# An antibody Fv against a KH domain protein

The target is a KH domain protein from Candidatus Micrarchaeota.

Target sequence: MTEFVKIPIERIKVFVGKDGSTKKKLEKKCNVEFNIDSDGDVELIGDPADIFFARDIVKAIGRGFTPEEALRLLEHDYGLYIIPLKDYAHSEKAITRLKGRVIGEKGKIKYNIEEATDSLISIYGNTIAIIAKIDTMEYAKEAIGMLIDGARHTSVLGYLAKTKREIWEARLKGHN

Starting Fv, numbered sequentially along each chain: VH: QVQLVQSGAEVKKPGSSVKVSCKASGYTFTRHLIHWVRQAPGQGLEWMGWINAREDTSQYNEKFKGRVTITADKSTSTAYMELSSLRSEDTAVYYCARWSFMLNYWGQGTTVTVSS VL: DIQMTQSPSSLSASVGDRVTITCKASQNIYELLAWYQQKPGKAPKSLISSASILQSGVPSRFSGSGSGTDFTLTISSLQPEDFATYFCQQVLLDPLTFGQGTKVEIK

Predicted complex (target, then binder):
Amino acid sequence: MTEFVKIPIERIKVFVGKDGSTKKKLEKKCNVEFNIDSDGDVELIGDPADIFFARDIVKAIGRGFTPEEALRLLEHDYGLYIIPLKDYAHSEKAITRLKGRVIGEKGKIKYNIEEATDSLISIYGNTIAIIAKIDTMEYAKEAIGMLIDGARHTSVLGYLAKTKREIWEARLKGHN
Amino acid sequence: QVQLVQSGAEVKKPGSSVKVSCKASGYTFTRHLIHWVRQAPGQGLEWMGWINAREDTSQYNEKFKGRVTITADKSTSTAYMELSSLRSEDTAVYYCARWSFMLNYWGQGTTVTVSS
Amino acid sequence: DIQMTQSPSSLSASVGDRVTITCKASQNIYELLAWYQQKPGKAPKSLISSASILQSGVPSRFSGSGSGTDFTLTISSLQPEDFATYFCQQVLLDPLTFGQGTKVEIK
């Protein structure tokens, strides 16, 4: 079976790596063959189940995740979600401000979202991408949504503290 | 098991600098901030700043006005705090601690004594 | 800067007593408050994050409550090993400020 995924030209080097070493590693881990051209079109060749996971890994690398980060998607409880910033902002300046709000002062708010929800967040080009477990993905999306909607960082931190408590309480109640 | 092991006690003269190390083990070093906190004799706790080793970014308590520098070495899983232009009031126990919506694991502390 | 005020600054209690320590923030910190225990010559030990989340290995006799500006640490039945100084800390805004501490002593 064959499928195509396009990545930005600027991400080709990250996908391929020195002497193709990254691509070979990804092929082995994903059990698929990758063929990439100079326009960033990635052909995936393999079994449908393997292509299903490999597709999102290629997309994640295209959205600014390192190959090591993207490989988290091989764990079947993890998923990728991509937020297109053009849905929320009408100019390059507005998009840059949204990106800055999600990063926070020296990356602190992004770090706290990642830590609270066990997620990885990539801010690249006109997208914010999330790698998270299916059951915590919605918490990460909500925190980022609050930032996009103009919530103060202190309010988002309050939400994240509440989120950690809800997970903790569910663990006490449900795992017994 | 999470451990933070700090360098040994130091005696310093006013005007000099001290650099305290904090070696982390038992967790992925880059997933958690390292904070620095000090405690003068008989006093409370004072927050100094943090390092994000993944992003190589730091934030400092403005009280120290550029006298503090916090760094990290990912290859050794070690954070460092350097305090320059030492004064007698900098005599304290200096702690590193790991961040998870609180300082959940602490180093053993490093006593820095500043005297002539 | 957010100021954190603990009360009392010290208290005397007997083994088995219920002990309550309060911490007041100078502005709303939501639930972004931590509690620590410190014995003489030792590093602080984590007790409670996010106002009420008990840390691993902390006995269930410790509990925390509150939100906004007013927070409470409770020890339901004081044990000999609980004689220590307790600190709160706000973790909302840099600089992350601590309370002055509450010393719990043997009566």

Every structure and outcome here is a computed prediction, not a laboratory measurement.

## CDR-H2 and the light-chain loops

Mutant 1 put isoleucine in place of heavy-chain Thr57 and threonine in place of light-chain Glu31. Predicted binding stayed about level with the parent, the starting Fv, which was retained. Isoleucine still lay against the target's Lys106 but lacked threonine's hydrogen bond to its backbone. Light-chain position 31 only grazed the target with either side chain.

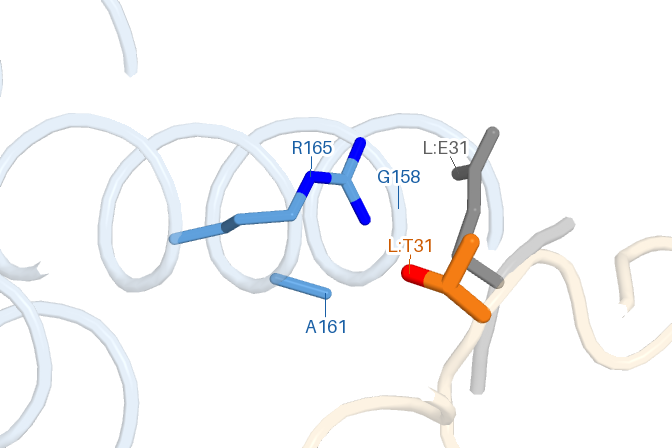
Threonine in place of light-chain Glu31 near the target's Gly158, Ala161 and Arg165, with the old side chain gray, the new one orange and target residues blue. Dashes in these pictures mark polar contacts in a single prediction; only those that persist from model to model count as bonds in the text.

Mutant 2 had valine in place of heavy-chain Thr57. The complex was predicted to be tighter, and this became the parent. Valine also gave up the hydrogen bond while resting on the target's loop residue Lys106, which heavy-chain Gln59 now touched too. A compact nonpolar group may suit lysine's hydrocarbon stem, though isoleucine had made the same contacts without a gain.

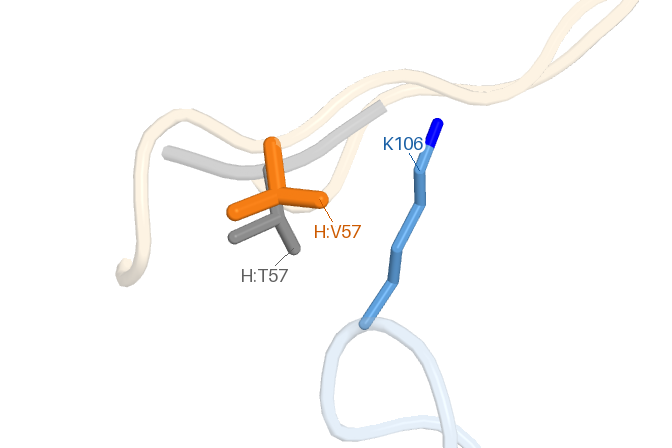
Valine in place of heavy-chain Thr57 beside the target's Lys106.

Mutant 3, with isoleucine in place of light-chain Tyr30, was predicted to bind far less tightly than the parent and was dropped. Tyrosine had covered the target's Thr154 and Gly158, whereas isoleucine reached only Thr154, and light-chain Leu32 and Ile53 lost contacts as well. Glycine leaves a flat patch on a helix, which a ring probably covers better than a branched chain.

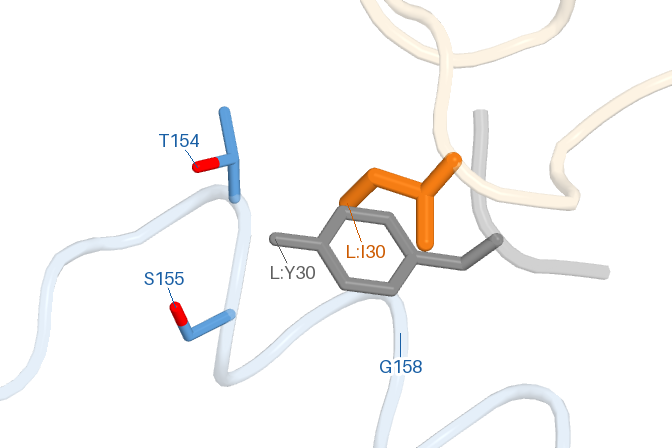
Isoleucine in place of light-chain Tyr30 near the target's Thr154, Ser155 and Gly158.

In mutant 4, asparagine in place of light-chain Leu54 was expected to lower affinity and was not kept. Both residues merely brushed the target's Trp168. Light-chain Ile53 left the target's Lys164 while heavy-chain Ser100 gained a hydrogen bond to it, but the level mutant 1 showed that exchange too, so the contacts do not explain the loss.

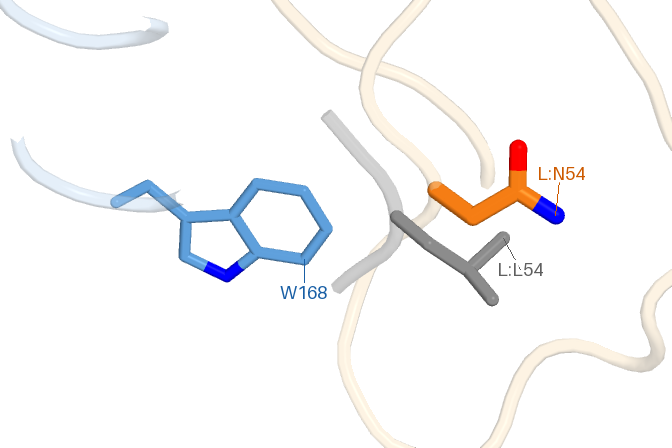
Asparagine in place of light-chain Leu54 near the target's Trp168.

## Charged and aromatic contacts

Mutant 5 combined serine in place of heavy-chain Arg54 with tyrosine in place of light-chain Leu93. Its predicted binding was far weaker, so the parent stood. Arginine had formed a salt bridge with the target's Glu114, and leucine had rested on the target's Thr154. The mutant could not be placed reliably on the target, and neither swap can be singled out.

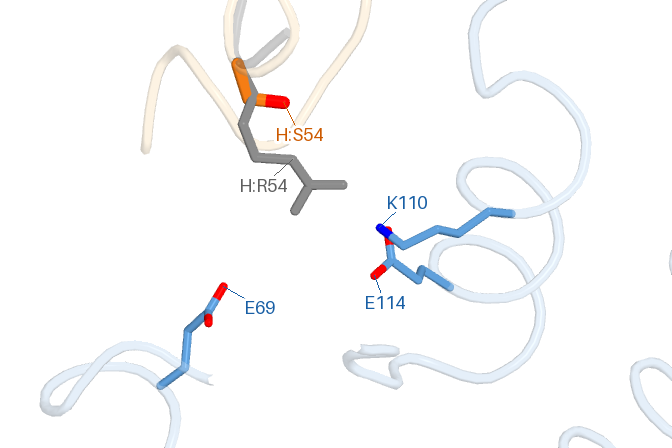
Serine in place of heavy-chain Arg54, overlaid on the parent's pose, with the target's Glu69, Lys110 and Glu114.

With aspartate in place of both heavy-chain Phe101 and light-chain Tyr30, mutant 6 was expected to bind far more weakly and was discarded. Phenylalanine had nestled among target residues including Asn112, Ala116, Leu160 and Lys164. No trustworthy arrangement emerged, plausibly because small, water-seeking carboxylates had replaced two rings that buried surface.

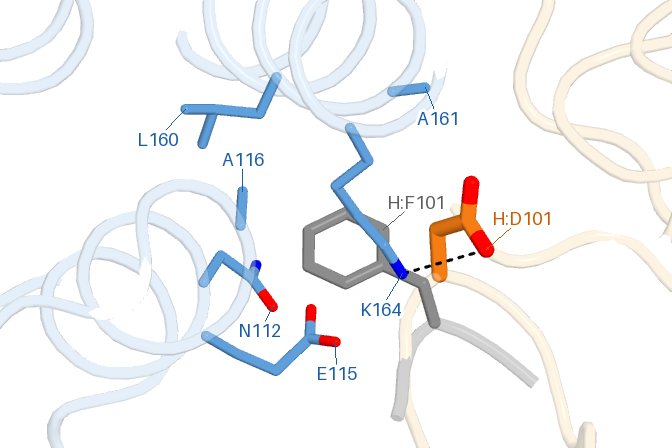
Aspartate in place of heavy-chain Phe101 with the target's Asn112, Glu115, Ala116, Leu160, Ala161 and Lys164.

## CDR-H2 and CDR-H3

Mutant 7 introduced glutamate in place of both heavy-chain Ser58 and Leu103. The modelled complex was tighter, and it became the parent. Heavy-chain position 58 kept its backbone hydrogen bond to the target's Lys106, while heavy-chain Glu103 just reached the target's Trp168. Heavy-chain Leu33 and Trp50 gained packing on the target's Lys108, and heavy-chain Trp99 lost its contacts. Added negative charge may suit this lysine-rich surface, although no new salt bridge appeared.

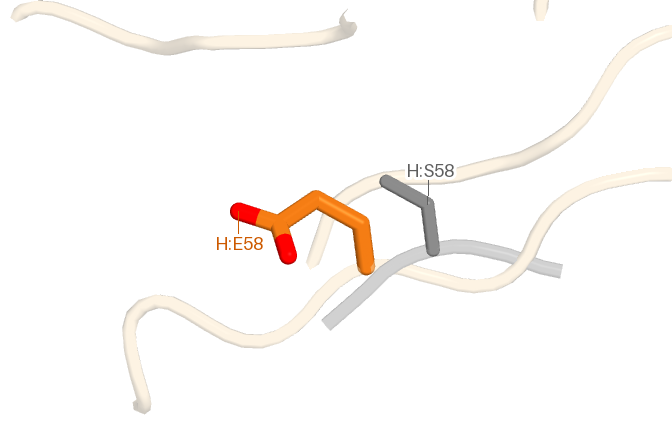
Glutamate in place of heavy-chain Ser58, with no target residue close enough to be drawn.

Mutant 8 carried proline in place of heavy-chain Ala53 and aspartate in place of heavy-chain Ser100. It was predicted to bind more tightly and was adopted as the parent. Proline, like alanine, made no lasting target contact. Aspartate lay against the target's Glu115 as serine had, now bringing like charges together. These contacts do not account for the gain; proline may have stiffened CDR-H2, but it was never tried alone.

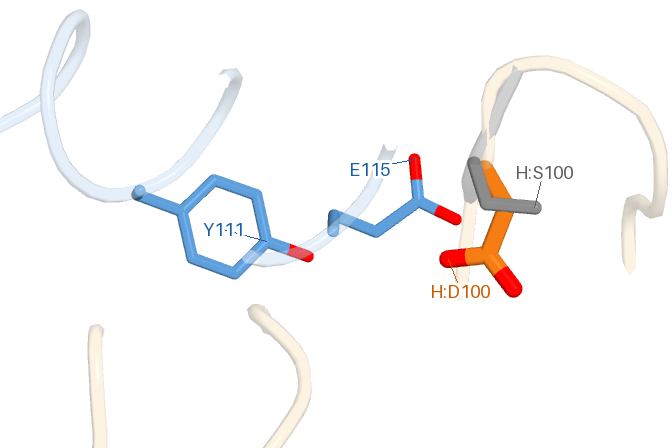
Aspartate in place of heavy-chain Ser100 near the target's Tyr111 and Glu115.

## Around the target's Arg165

In mutant 9, tyrosine in place of light-chain Glu31 was expected to leave affinity about intact, and the parent remained. The ring settled on the target's Arg165, which glutamate had only skimmed. However, light-chain Ile53 lost that arginine and light-chain Tyr30 lost a hydrogen bond to the target's Ser155, so the changes may have cancelled.

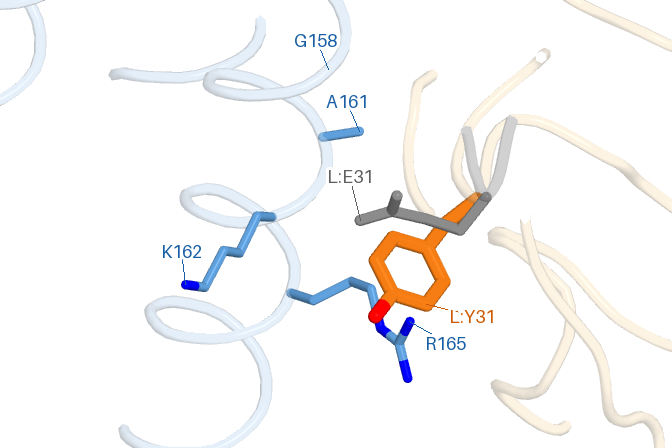
Tyrosine in place of light-chain Glu31 near the target's Gly158, Ala161, Lys162 and Arg165.

Mutant 10 paired phenylalanine in place of heavy-chain Trp99 with isoleucine in place of heavy-chain Met102. It was predicted to bind tighter and became the parent. Neither ring held a steady target contact. Isoleucine kept methionine's packing on the target's Lys164 and Trp168 but released Arg165, which formed a salt bridge with light-chain Glu31. The shorter side chain perhaps freed the arginine, though either swap could have driven the gain.

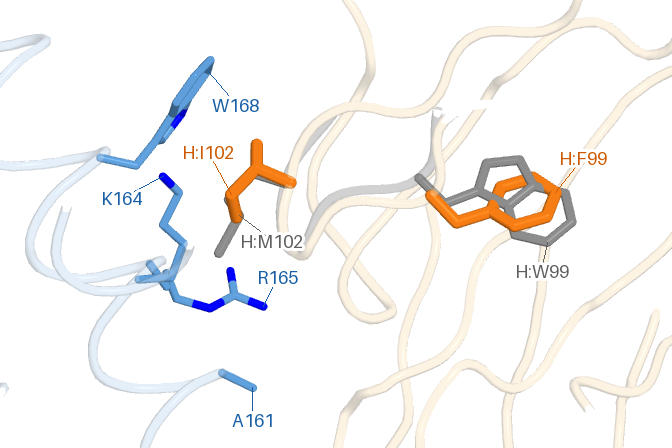
Isoleucine in place of heavy-chain Met102 and phenylalanine in place of heavy-chain Trp99, with the target's Ala161, Lys164, Arg165 and Trp168.

## The target's Lys108 and Lys106, and the CDR-H3 pocket

With tryptophan in place of light-chain Asp94, mutant 11 was expected to bind more weakly and was set aside. A salt bridge to the target's Lys108 gave way to ring packing, and heavy-chain Leu33 and Trp50 lost their hold on that lysine. The bulky indole apparently cost both a charge pair and its neighbors' fit.

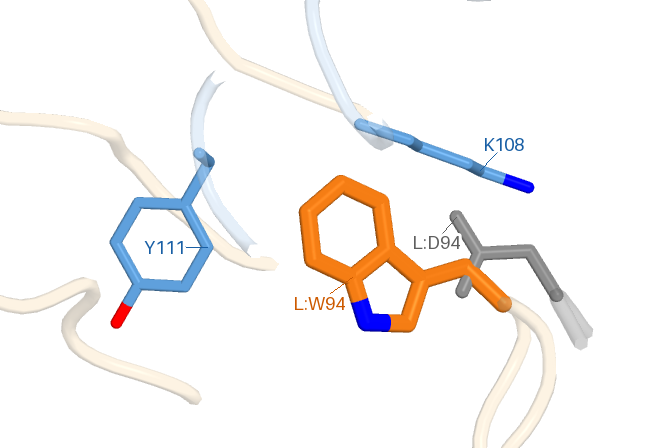
Tryptophan in place of light-chain Asp94 near the target's Lys108 and Tyr111.

Mutant 12 put glutamine in place of heavy-chain Val57 and leucine in place of heavy-chain Phe101. The predicted complex was weaker, leaving the parent unchanged. Glutamine still touched the target's Lys106, but heavy-chain Glu58 lost its hydrogen bond there. Leucine retained the target's Ala116 and Lys164 while losing Asn112, Leu160, Ala161 and a backbone hydrogen bond to Glu115. It probably underfilled this pocket between helices, though glutamine may have contributed.

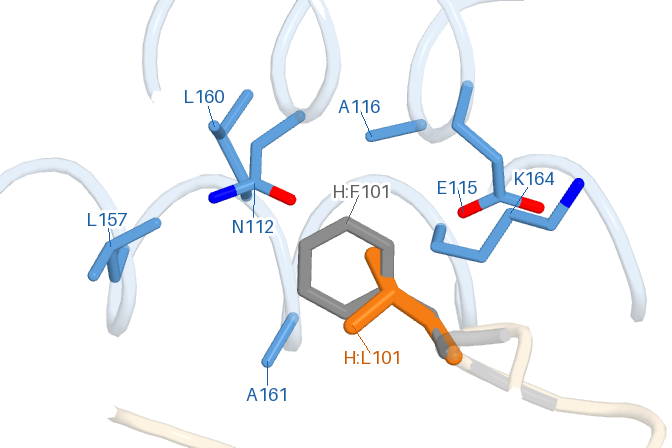
Leucine in place of heavy-chain Phe101 with the target's Asn112, Glu115, Ala116, Leu157, Leu160, Ala161 and Lys164.

## The rim and the long helix

Mutant 13, with tyrosine in place of heavy-chain Arg31 and tryptophan in place of light-chain Ile53, was predicted to bind about as tightly as the parent and was not adopted. Tyrosine turned a like-charge encounter with the target's Arg72 into a hydrogen bond, but gave up a salt bridge to Asp118 and contacts with Ser119 and Leu120. Tryptophan spread from the target's Arg165 onto Trp168, Glu169 and Leu172. Gains and losses may have balanced.

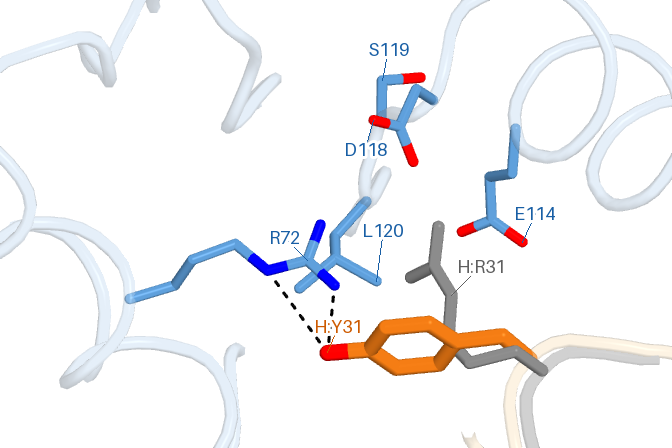
Tyrosine in place of heavy-chain Arg31 near the target's Arg72, Glu114, Asp118, Ser119 and Leu120.

In mutant 14, glycine in place of heavy-chain Arg54 and phenylalanine in place of light-chain Leu32 were expected to lower affinity, and neither was kept. Glycine removed salt bridges to the target's Glu69 and Glu114. Phenylalanine matched leucine's contacts with the target's Leu157 and Ala161, although light-chain Glu31 and Leu93 lost packing. As in mutant 5, the missing arginine was a plausible but unisolated cause.

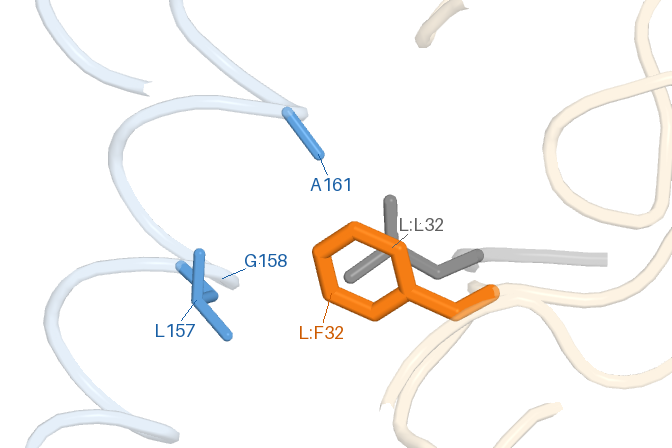
Phenylalanine in place of light-chain Leu32 near the target's Leu157, Gly158 and Ala161.

Mutant 15 had tryptophan in place of light-chain Tyr30. Predicted binding was about the same, so tyrosine stayed. The indole still covered the target's Gly158, packed against Ser155 and hydrogen-bonded to the Thr154 backbone. Set beside isoleucine and aspartate, this suggested that a flat ring was what mattered.

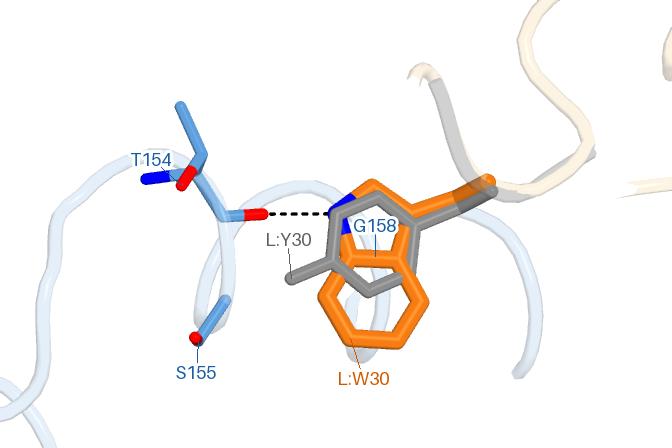
Tryptophan in place of light-chain Tyr30 near the target's Thr154, Ser155 and Gly158.

With glutamate in place of heavy-chain Gln59 and aspartate in place of light-chain Ser52, mutant 16 was expected to stay about level with the parent, which was retained. Glutamate traded a hydrogen bond with the target's Glu105 for a like-charge approach, while aspartate turned a hydrogen bond with the target's Arg165 into a salt bridge. The two effects may have offset each other.

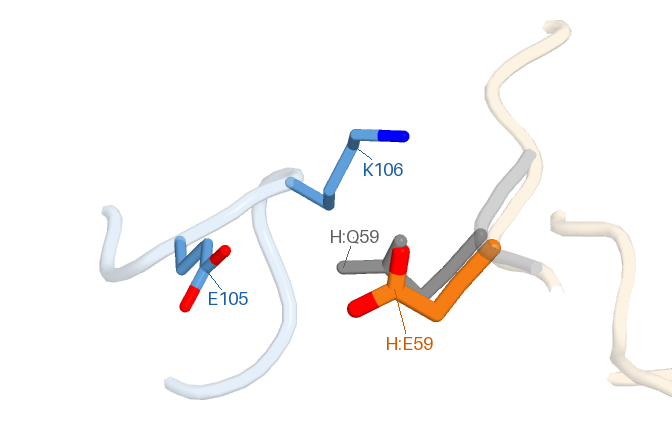
Glutamate in place of heavy-chain Gln59 beside the target's Glu105 and Lys106.

## What the target wants

The best design overall was mutant 10, predicted to bind far better than the start, with a confidently modelled interface. It carried heavy-chain Pro53, Val57, Glu58, Phe99, Asp100, Ile102 and Glu103, with the light chain unchanged.

Final sequence: VH: QVQLVQSGAEVKKPGSSVKVSCKASGYTFTRHLIHWVRQAPGQGLEWMGWINPREDVEQYNEKFKGRVTITADKSTSTAYMELSSLRSEDTAVYYCARFDFIENYWGQGTTVTVSS VL: DIQMTQSPSSLSASVGDRVTITCKASQNIYELLAWYQQKPGKAPKSLISSASILQSGVPSRFSGSGSGTDFTLTISSLQPEDFATYFCQQVLLDPLTFGQGTKVEIK

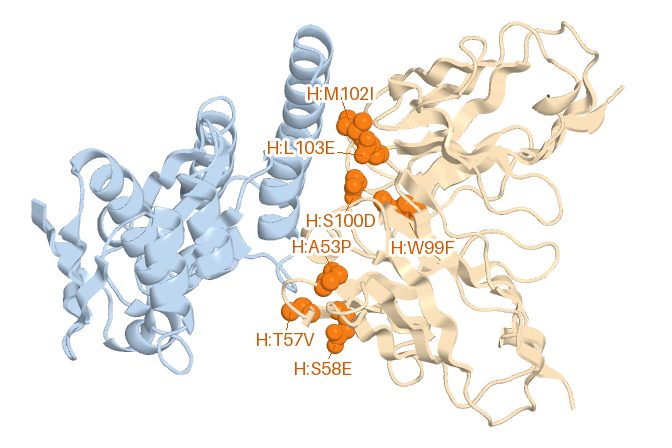
The whole final complex, with the target pale blue, the binder pale orange and side chains that differ from the start as orange spheres.

The predictions favored aromatic rings at light-chain position 30, over the target's Gly158, and, on evidence from paired swaps, at heavy-chain position 101, between the target's Ala116 and Leu160. They favored valine at heavy-chain position 57 against the target's Lys106, and were consistent with nonpolar packing by heavy-chain Ile102 on the target's Lys164 and Trp168.

They also favored keeping complementary charges: light-chain Asp94 for the target's Lys108 and, less certainly, heavy-chain Arg54 for the target's Glu69 and Glu114. Light-chain position 31 appeared tolerant. The predictions argued against shrinking or charging the two rings, crowding the target's Lys108, or putting asparagine at light-chain position 54, and extra contacts at the rim did not by themselves signal tighter predicted binding.